# Redesigning an antibody Fv against an HTH cro/C1-type protein

The target was a bacterial HTH cro/C1-type domain-containing protein.

Target sequence: MGSVLGFPGIDPMDAVVGARIRRWRDQRGVTFDDLAAAIDLTPEALRRVEAGREHLDSAQLDAATRALRLPVWALVSDAPAY

Starting Fv, numbered sequentially along each chain: VH: QVQLQESGPGLVAPSQSLSITCTVSGFSLTSSIVNWVRQPPGKGLEWLGMIFSDGSTLYNSALKSRLSISKDNSKSQVFLKMNSLHTDDTARYYCARVENEFIDYWGQGTTVTVSS VL: DIVLTQSPASLSASVGETVTITCRASGNVYGYFAWYQQKQGKSPQLLVYYASNLADGVPSRFSGSGSGTQYSLKINSLQPDDFGSYYCQHSYYSFTFGGGTKLEIK

Here is the predicted structure of the unmutated complex.
């Protein structure tokens, strides 16, 4: 429904979270491999997460916020209404 | 310079809907987050929700079923809609910008009275 | 949801006194914590962000402290302009305000 939701078969919430993780990882200067290690994911799994194709559970999301030094709301949202 | 200005209906009957417009200047909605906060007369501040630069939203869980926040980036406007109004929805309503994970600029607020 | 318990709800003090307002969060907010001042009839204004950083233009007689679940705002040597309402807020999971403290002249 929003710009991040253009691909069929992607959960809108996972697309938002994935895009935000990628943007914040870049802005915080955290390498891809370091983030994957910090949240106990393989690099392949993190790539799917950032593409919106894999869901993070609450523990993984919390680990990501700590690794990126973010508040939780910075990575999550309600689904877009439209 | 950063400004936010709310414009609302003033008086609304119970059970009707509230619509408030926040017009912003000095920053872009495509790169910023806007919060909505209200304050009943003589009471404290209550966070209502926010709209992110990407258009997604996050709502106060207690009010989520009645709230809708949207925006028009090209008009620099953010919109708050609240359905099924009660008299205790009487409050001053603010829009406010988030910077560095905290609210740094507030609008002047607009008072909405819910009364028959 | 994180609940903020702000105390006291009201406080009377004289010019020149030092006061402390406290706020307890029901869970860790990791320093994502702010204090706002609201003078009668005005919009709130940010005083402290990230628990202890003063916002631009805020006098050094204000100081914030705390971590985890316990946070405080201290106002040294109260001035007449300091009377009004104060609100704590966490911005970790969402944006949640404390119940407020009305600081009145004695």
């Amino acid at each position: 429904m929003g710009s991040v939701l253009g691909f069929p078969g992607i959960d809108p919430m996972d697309a938002v979270v994935g895009a935000r993780i990628r943007r914040w990882r870049d802005q915080r200067g955290v390498t891809f491999d370091d983030l994957a290690a910090a949240i106990d994911l393989t690099p392949e799994a993190l790539r799917r997460v950032e593409a919106g194709r894999e869901h993070l559970d609450s523990a993984q999301l919390d680990a990501a916020t700590r690794a990126l030094r973010l508040p939780v709301w910075a990575l999550v949202s309600d689904a877009p209404a439209y | 310079q950063v400004q936010l200005q709310e414009s609302g209906p003033g008086l609304v009957a119970p059970s009707q809907s509230l619509s408030i417009t926040c017009t912003v200047s000095g920053f872009s909605l495509t790169s910023s987050i806007v919060n909505w906060v209200r304050q009943p007369p003589g009471k404290g501040l209550e966070w209502l929700g926010m709209i992110f630069s990407d258009g997604s939203t996050l709502y106060n869980s207690a009010l989520k079923s009645r709230l809708s926040i949207s925006k028009d980036n090209s008009k620099s406007q953010v919109f708050l809609k609240m359905n099924s109004l009660h008299t205790d929805d009487t409050a001053r309503y603010y829009c406010a910008r988030v910077e560095n994970e905290f609210i740094d600029y507030w609008g002047q607020g607009t008072t909405v009275t819910v009364s028959s | 949801d994180i609940v903020l318990t702000q105390s006291p709800a009201s406080l009377s003090a004289s010019v020149g006194e030092t006061v402390t307002i406290t706020c307890r969060a029901s869970g860790n907010v990791y320093g994502y914590f702010a204090w706002y001042q609201q003078k009668q009839g005005k919009s709130p204004q940010l005083l402290v962000y990230y628990a202890s950083n003063l916002a631009d233009g805020v006098p050094s007689r204000f100081s914030g402290s705390g971590s985890g679940t316990q946070y405080s705002l201290k106002i040294n040597s109260l001035q007449p302009d300091d009377f009004g309402s104060y609100y704590c807020q966490h911005s970790y999971y969402s944006f949640t305000f404390g119940g407020g403290t009305k600081l009145e002249i004695k």

All structures and binding effects described here were computed rather than measured.

## Design 1

With heavy-chain Leu58→Phe + light-chain Tyr32→His + light-chain Tyr92→Arg installed, the Fv was predicted to be an inferior binder to the starting template.

Light-chain His32 still touched target Leu70 and Pro71 but lost tyrosine's hydrogen bonds to the target backbone. Light-chain Arg92 gave up contact with target Pro71 and Trp73 and gained a salt bridge to Asp62, close to the like charge of Arg66. Heavy-chain Phe58 kept leucine's contacts, while heavy-chain Glu101 lost touch with target Trp73. The losses apparently outweighed the gains.

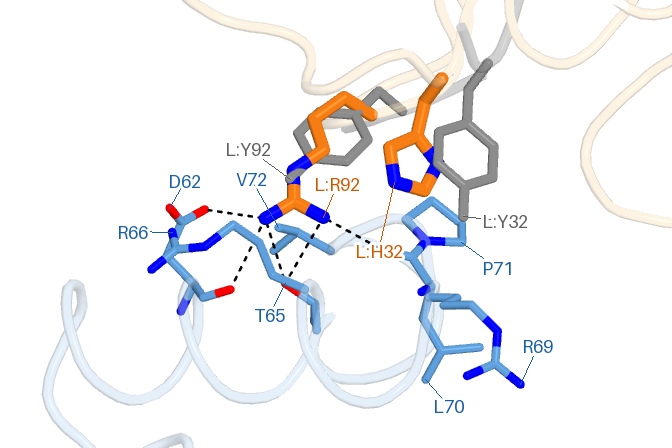
Light-chain Tyr92→Arg and Tyr32→His near target Asp62, Arg66 and Pro71, with old side chains gray, new ones orange and target residues blue. Only one of the repeated predictions is pictured each time, with dashes for its possible hydrogen bonds; the text follows the consensus of the predictions, so the two can differ.

## Design 2

The predicted effect of heavy-chain Ser56→Glu + light-chain Tyr92→Arg was much weaker binding.

In the template, heavy-chain Ser56 hydrogen-bonded to target Arg20, and light-chain Tyr92 lay against target Pro71 and Val72. Glutamate beside arginine looks attractive, but its extra length may not have fitted, and the second mutation removed a ring from a nonpolar patch. No reliable bound structure emerged to check either idea.

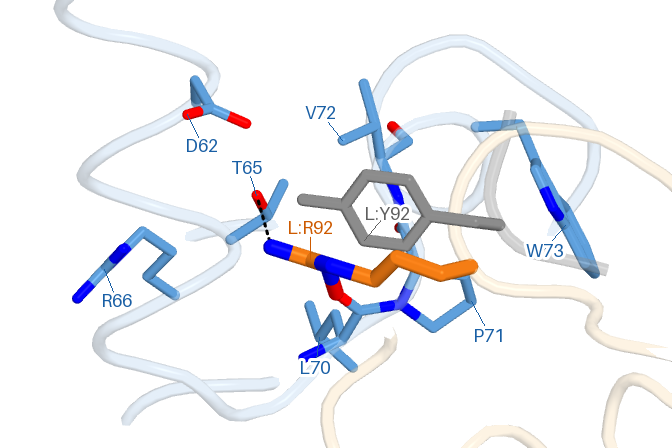
Light-chain Tyr92→Arg beside target Asp62, Arg66, Pro71 and Val72.

## Design 3

Relative to the template, heavy-chain Tyr59→Phe + light-chain Tyr32→Lys + light-chain Tyr93→Arg greatly weakened the modelled association.

The Fv could not be placed with confidence. The two light-chain tyrosines had covered target Leu70, Pro71 and Val72, a hydrophobic stretch probably ill suited to flexible, charged replacements. The heavy-chain change looked milder, since the hydrogen bond from position 59 to target Asp78 used the antibody's backbone.

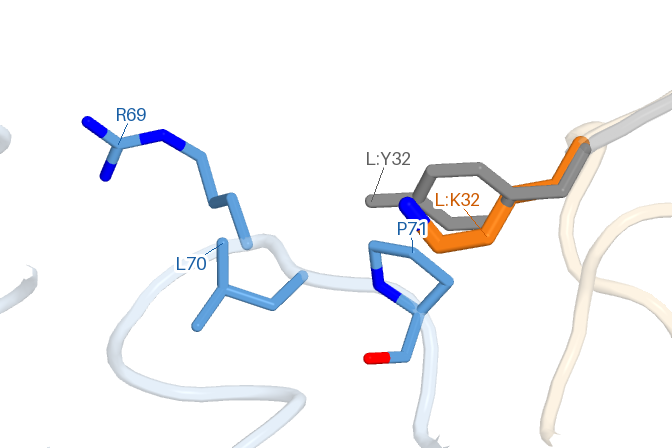
Light-chain Tyr32→Lys, overlaid on the template's pose, with target Arg69, Leu70 and Pro71.

## Design 4

With heavy-chain Glu101→Ile + light-chain Ser91→Thr + light-chain Tyr92→Phe, the Fv ranked far below the template in predicted binding.

All three original residues had met target Trp73, by packing or through backbone hydrogen bonds. Isoleucine and threonine both branch close to the backbone and might have crowded this region, but the binding geometry was too uncertain to single out a cause.

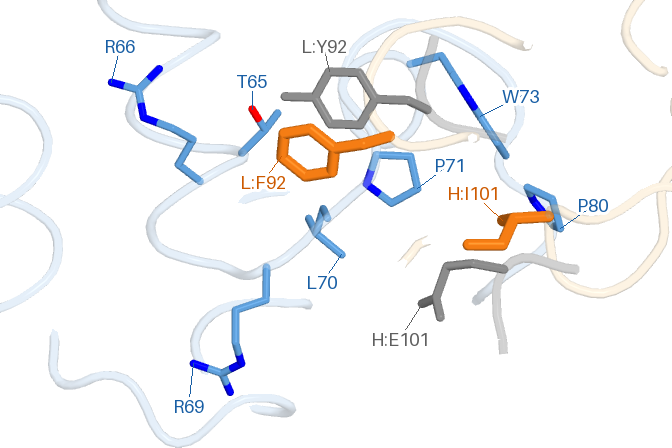
Light-chain Tyr92→Phe and heavy-chain Glu101→Ile around target Pro71 and Trp73.

## Design 5

Light-chain Ser91→Ala + light-chain Ser94→Met made the Fv bind about the same in the predictions, and the template was kept.

Light-chain Ala91 preserved the hydrogen bond to target Trp73, which came from the backbone and needed no serine hydroxyl. Light-chain position 94 only grazed that tryptophan, before and after, so methionine's extra bulk seemingly found little to do.

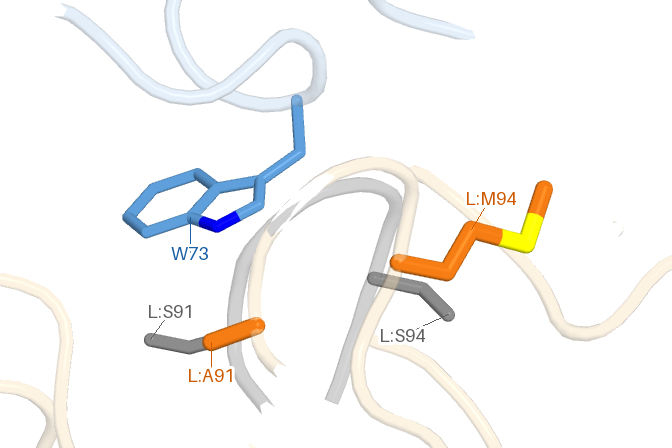
Light-chain Ser91→Ala and Ser94→Met next to target Trp73.

## Design 6

Compared with the template, heavy-chain Phe52→Tyr + heavy-chain Asp54→Tyr was expected to make a much poorer binder.

Heavy-chain Phe52 had rested against target Arg20 and Trp73, while heavy-chain Asp54 formed a salt bridge with that arginine. Tyrosine cannot supply the negative charge, and a hydroxyl on the phenylalanine ring may have lacked room. The new contacts could not be established.

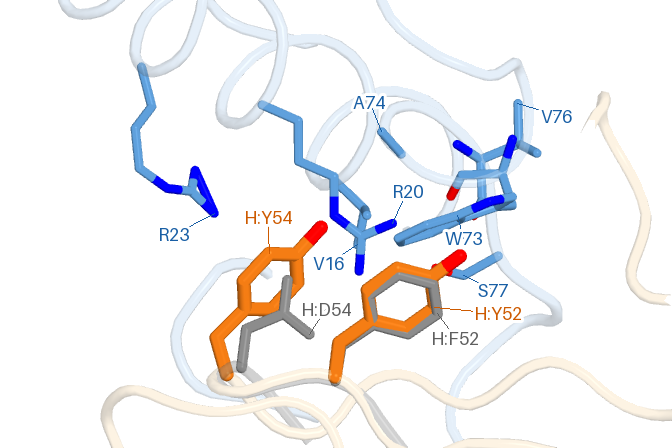
Heavy-chain Asp54→Tyr and Phe52→Tyr, overlaid on the template's pose, near target Arg20 and Trp73.

## Design 7

Carrying heavy-chain Leu58→Arg + light-chain Ser91→Leu + light-chain Phe95→Leu, the Fv was predicted to be a far inferior binder.

Each position had bordered target Trp73. The mutations put a charge in place of a hydrophobic contact, enlarged a small residue and removed an aromatic ring. Any of these could have spoiled the pocket around the tryptophan, and no dependable complex was available to separate them.

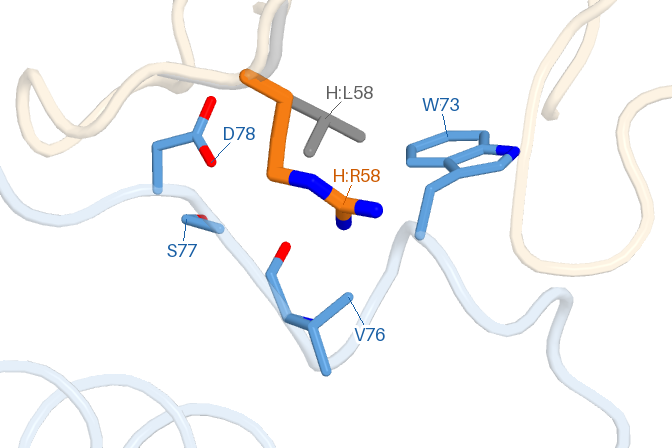
Heavy-chain Leu58→Arg, superimposed on the template's pose, with target Trp73, Ser77 and Asp78.

## Design 8

The computed effect of heavy-chain Phe52→Tyr + light-chain Tyr32→Phe + light-chain Tyr92→Ser was much weaker binding.

Serine could hardly replace the broad surface that light-chain Tyr92 had offered target Pro71 and Val72. The other mutations added a hydroxyl near target Arg20 and Trp73 and removed one near Arg69 and Leu70. With the Fv's placement unresolved, the missing ring was only one plausible cause.

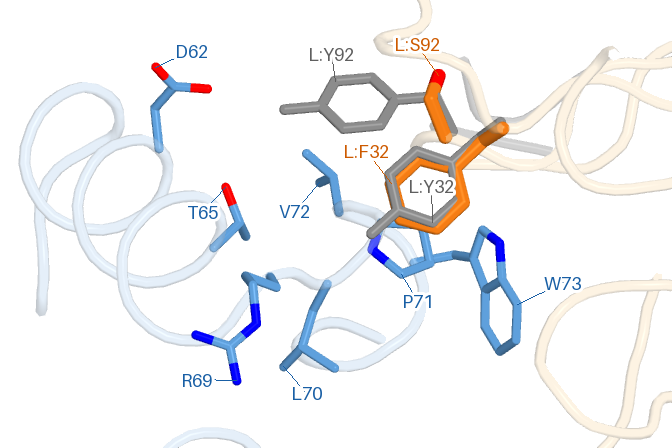
Light-chain Tyr92→Ser and Tyr32→Phe, overlaid on the template's pose, along target Leu70, Pro71 and Val72.

## Design 9

Against the template, heavy-chain Phe52→Trp + heavy-chain Ser56→Gly + light-chain Tyr32→Asn sharply weakened the predicted association.

No convincing binding mode remained. Glycine removed the hydroxyl that had bonded to target Arg20, and tryptophan may have been too large for the space beside target Arg20 and Trp73. On the light chain, asparagine offered target Leu70 and Pro71 much less nonpolar surface than a ring.

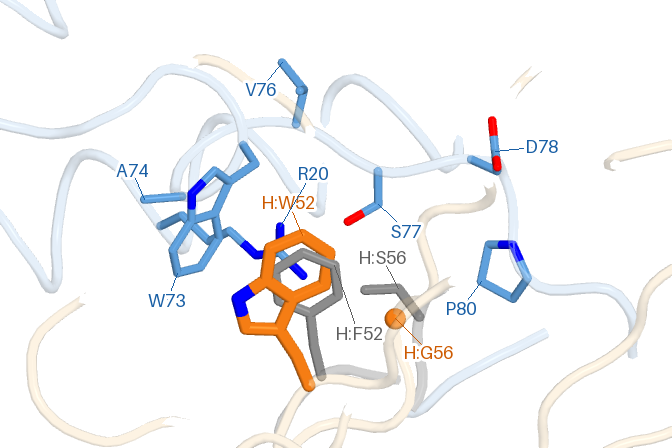
Heavy-chain Phe52→Trp and Ser56→Gly, placed on the template's pose, near target Arg20, Trp73 and Ser77.

## Design 10

With heavy-chain Val98→Met + light-chain Phe95→Ser, the Fv fell far below the template in expected affinity.

Both original side chains had pressed against target Trp73. Serine probably stripped a hydrophobic wall from that pocket, and the longer methionine apparently did not compensate, although the modelled complex was too doubtful to show how.

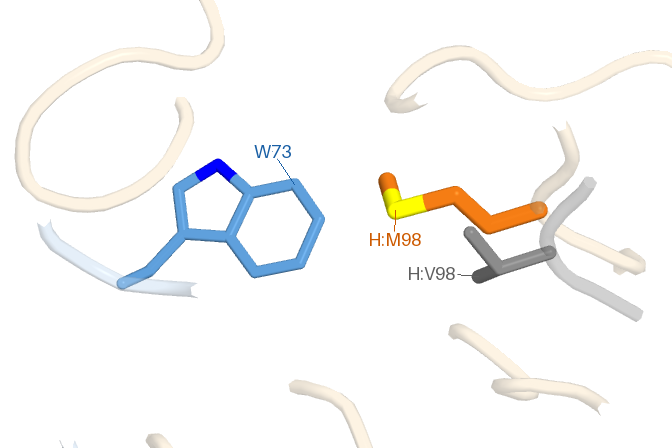
Heavy-chain Val98→Met beside target Trp73.

## Design 11

Heavy-chain Ser56→Asp + light-chain Ser91→Glu + light-chain Ser94→Leu was predicted to make the Fv bind much worse.

Aspartate might in principle have paired with target Arg20, but glutamate brought bulk and charge next to target Trp73, where burying an unpaired acid would be costly. Light-chain position 94 had already tolerated methionine, making leucine a less likely culprit. No trustworthy structure backed this reading.

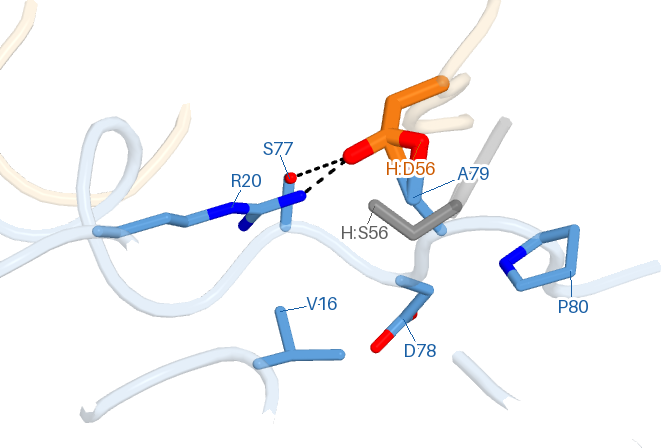
Heavy-chain Ser56→Asp among target Arg20, Ser77, Asp78 and Pro80.

## Design 12

Relative to the template, heavy-chain Phe52→Ser + light-chain Ser91→Gly gave a far poorer binder in the calculations.

The small serine presumably left a gap where phenylalanine had touched target Arg20 and Trp73. Glycine could still offer a backbone hydrogen bond to that tryptophan but may have loosened its loop. How this variant would sit on the target was unclear.

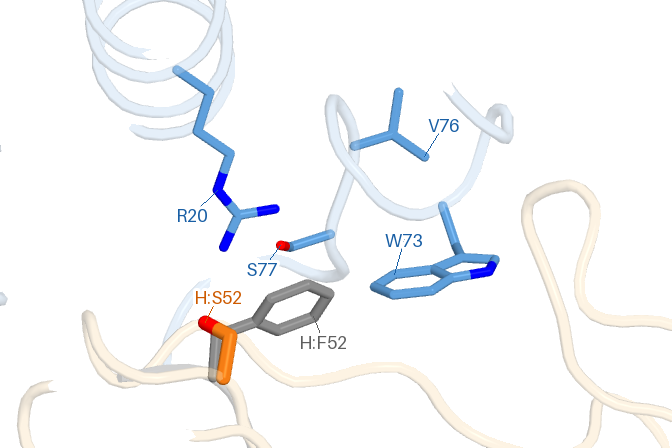
Heavy-chain Phe52→Ser, overlaid on the template's pose, with target Arg20 and Trp73.

## Design 13

With heavy-chain Phe52→Tyr + heavy-chain Glu101→His + light-chain Tyr32→Phe in place, the Fv was expected to prove a far inferior binder.

Histidine put a rigid, polar ring where heavy-chain Glu101 had touched target Pro71 and Trp73, and phenylalanine dropped a hydrogen-bonding hydroxyl. The resulting contacts were uncertain. Every design containing heavy-chain Tyr52 had fared badly, which cast suspicion on it, though it never appeared alone.

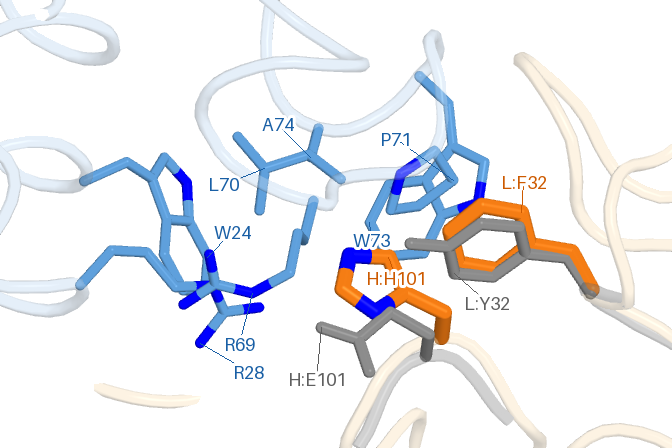
Heavy-chain Glu101→His and light-chain Tyr32→Phe, superimposed on the template's pose, near target Trp24, Leu70, Pro71 and Trp73.

## Design 14

The predicted effect of heavy-chain Glu101→Leu + light-chain Tyr32→Trp was stronger binding, and this design became the template.

Heavy-chain Leu101 kept the contacts with target Pro71 and Trp73 and also reached Trp24, replacing a charge with a hydrocarbon among nonpolar neighbors. Light-chain Trp32 still covered target Leu70 and Pro71 but lost the hydrogen bonds to the backbone of Arg69 and Leu70, so those were evidently dispensable here. Better hydrophobic packing was a plausible explanation, with neither mutation tested separately.

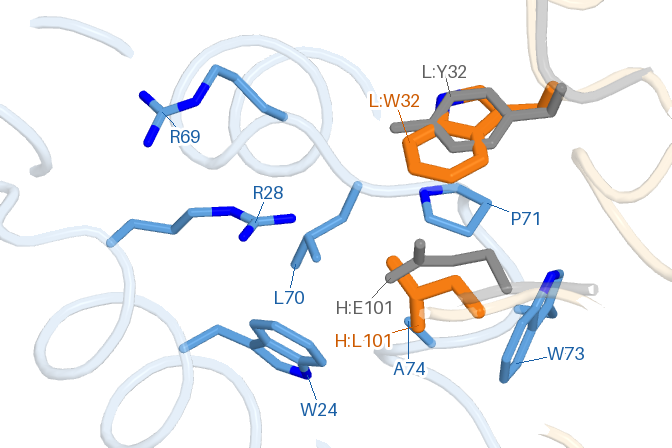
Heavy-chain Glu101→Leu and light-chain Tyr32→Trp near target Trp24, Leu70, Pro71 and Trp73.

## Design 15

Relative to the new template, heavy-chain Ile33→Trp + heavy-chain Leu58→Trp + heavy-chain Leu101→Met greatly weakened the computed association.

Both new tryptophans touched target Trp73, but the Fv shifted. Heavy-chain Met101 did not reach target Trp24, and heavy-chain Phe52, Asp54 and Ser56 all lost their hold on target Arg20. Overfilling the pocket had probably levered the neighboring contacts apart.

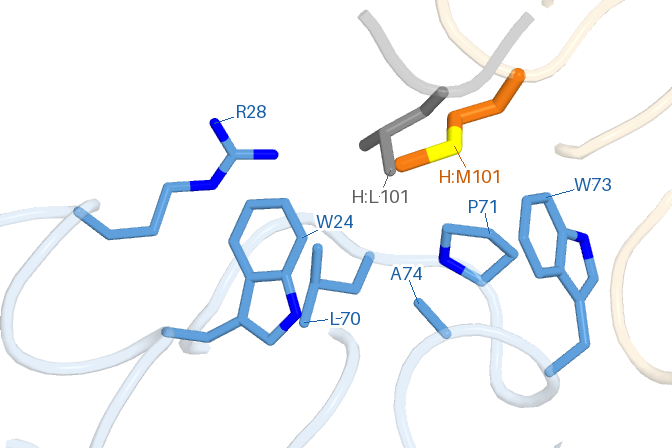
Heavy-chain Leu101→Met with target Trp24, Pro71 and Trp73.

## Design 16

With heavy-chain Thr57→Ser + heavy-chain Tyr59→Phe + light-chain Phe95→Trp, the Fv ranked above the template in predicted binding, and all three mutations were carried forward.

Heavy-chain Ser57 kept the backbone hydrogen bonds with target Asp78 and Ala79, and heavy-chain Phe59 held Asp78 as tyrosine had. Light-chain Trp95 lay against target Trp73, like its predecessor. The larger ring may have lined the pocket more fully, but the unchanged contact partners did not explain the gain.

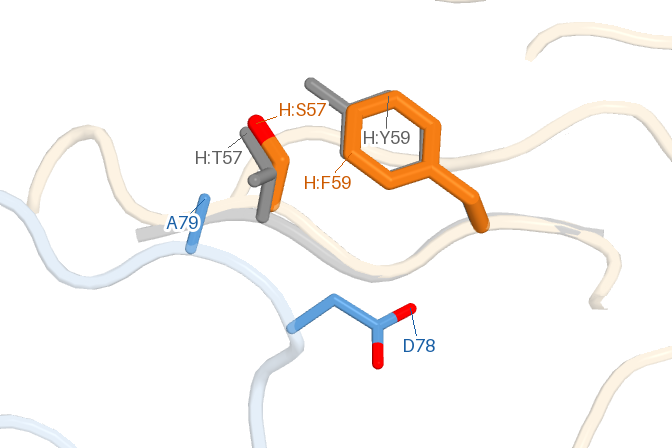
Heavy-chain Thr57→Ser and Tyr59→Phe alongside target Asp78 and Ala79.

## Design 17

Heavy-chain Leu101→Val + light-chain Tyr30→Gln was modelled to make the Fv bind much worse than the updated template.

Light-chain Tyr30 had leaned on target Arg66, whereas glutamine found no lasting partner. Heavy-chain Val101 retained target Trp24 and Trp73 and picked up Pro71. Elsewhere, heavy-chain Ser53 gained a hydrogen bond to target Arg23, and light-chain Ser91 settled against target Trp73. Losing the tyrosine–arginine contact may have mattered, but the contacts accounted poorly for so large a drop.

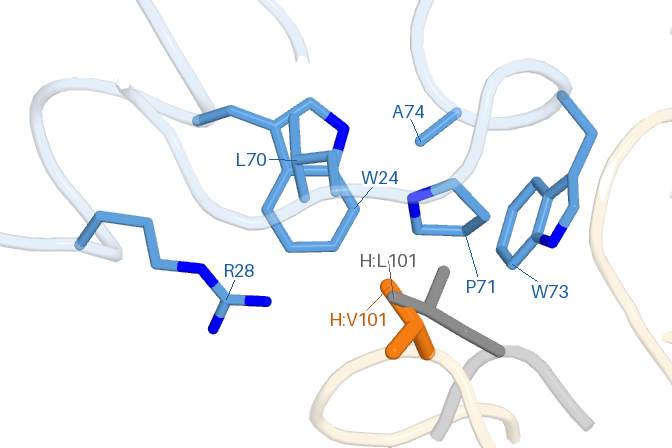
Heavy-chain Leu101→Val beside target Trp24, Pro71 and Trp73.

## Design 18

Compared with the template, heavy-chain Phe59→Lys + heavy-chain Leu101→Ser was predicted to make a much poorer binder.

Serine was probably too small and polar to replace leucine against target Trp24 and Trp73. Lysine offered target Asp78 an opposite charge, but removed the ring that had rested there. The complex could not be modelled reliably enough to weigh the two.

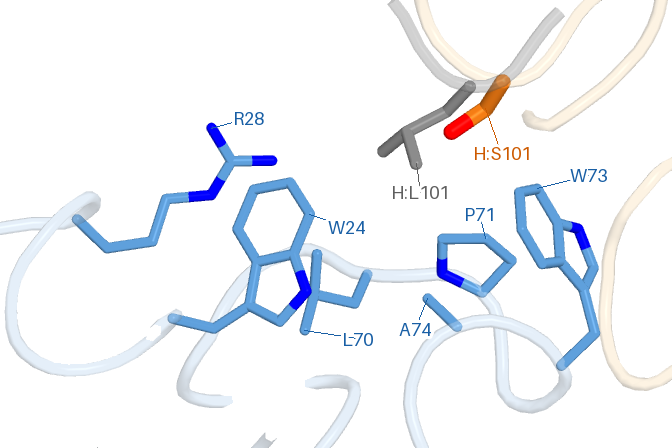
Heavy-chain Leu101→Ser, overlaid on the template's pose, near target Trp24 and Trp73.

## The resulting Fv

Design 16 was the best overall, combining heavy-chain Thr57→Ser + Tyr59→Phe + Glu101→Leu with light-chain Tyr32→Trp + Phe95→Trp. It was predicted to bind far better than the starting Fv, with moderate confidence in its interface.

Final sequence: VH: QVQLQESGPGLVAPSQSLSITCTVSGFSLTSSIVNWVRQPPGKGLEWLGMIFSDGSSLFNSALKSRLSISKDNSKSQVFLKMNSLHTDDTARYYCARVENLFIDYWGQGTTVTVSS VL: DIVLTQSPASLSASVGETVTITCRASGNVYGWFAWYQQKQGKSPQLLVYYASNLADGVPSRFSGSGSGTQYSLKINSLQPDDFGSYYCQHSYYSWTFGGGTKLEIK

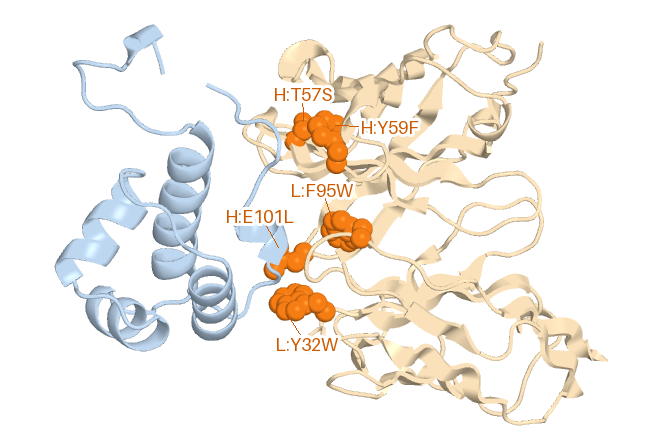
The whole final complex, with the target pale blue, the Fv pale orange and side chains that differ from the start as orange spheres.

## What this target wants from a binder

The predictions favored a snug hydrophobic pocket around target Trp73, lined by heavy-chain Ile33, Met50, Phe52, Leu58 and Leu101 and a large aromatic at light-chain 95. Leucine at heavy-chain 101 also reached target Trp24, and was the only replacement there to appear in an improved design. Light-chain 91 accepted a small serine or alanine.

They also favored light-chain aromatics at 32, 92 and 93 over target Leu70, Pro71 and Val72, and at 30 against target Arg66. The heavy chain supplied polar anchors: acidic Asp54 and small, hydrogen-bonding Ser56 for target Arg20, and basic Lys64 plus the backbone at 57 and 59 for target Asp78. Those backbone contacts survived conservative side-chain changes.

The predictions argued against overfilling or hollowing out the pocket, adding charge to it, replacing heavy-chain Phe52, or trading the light-chain rings for small or charged residues. Because mutations always came in groups, each single-position preference remains an inference.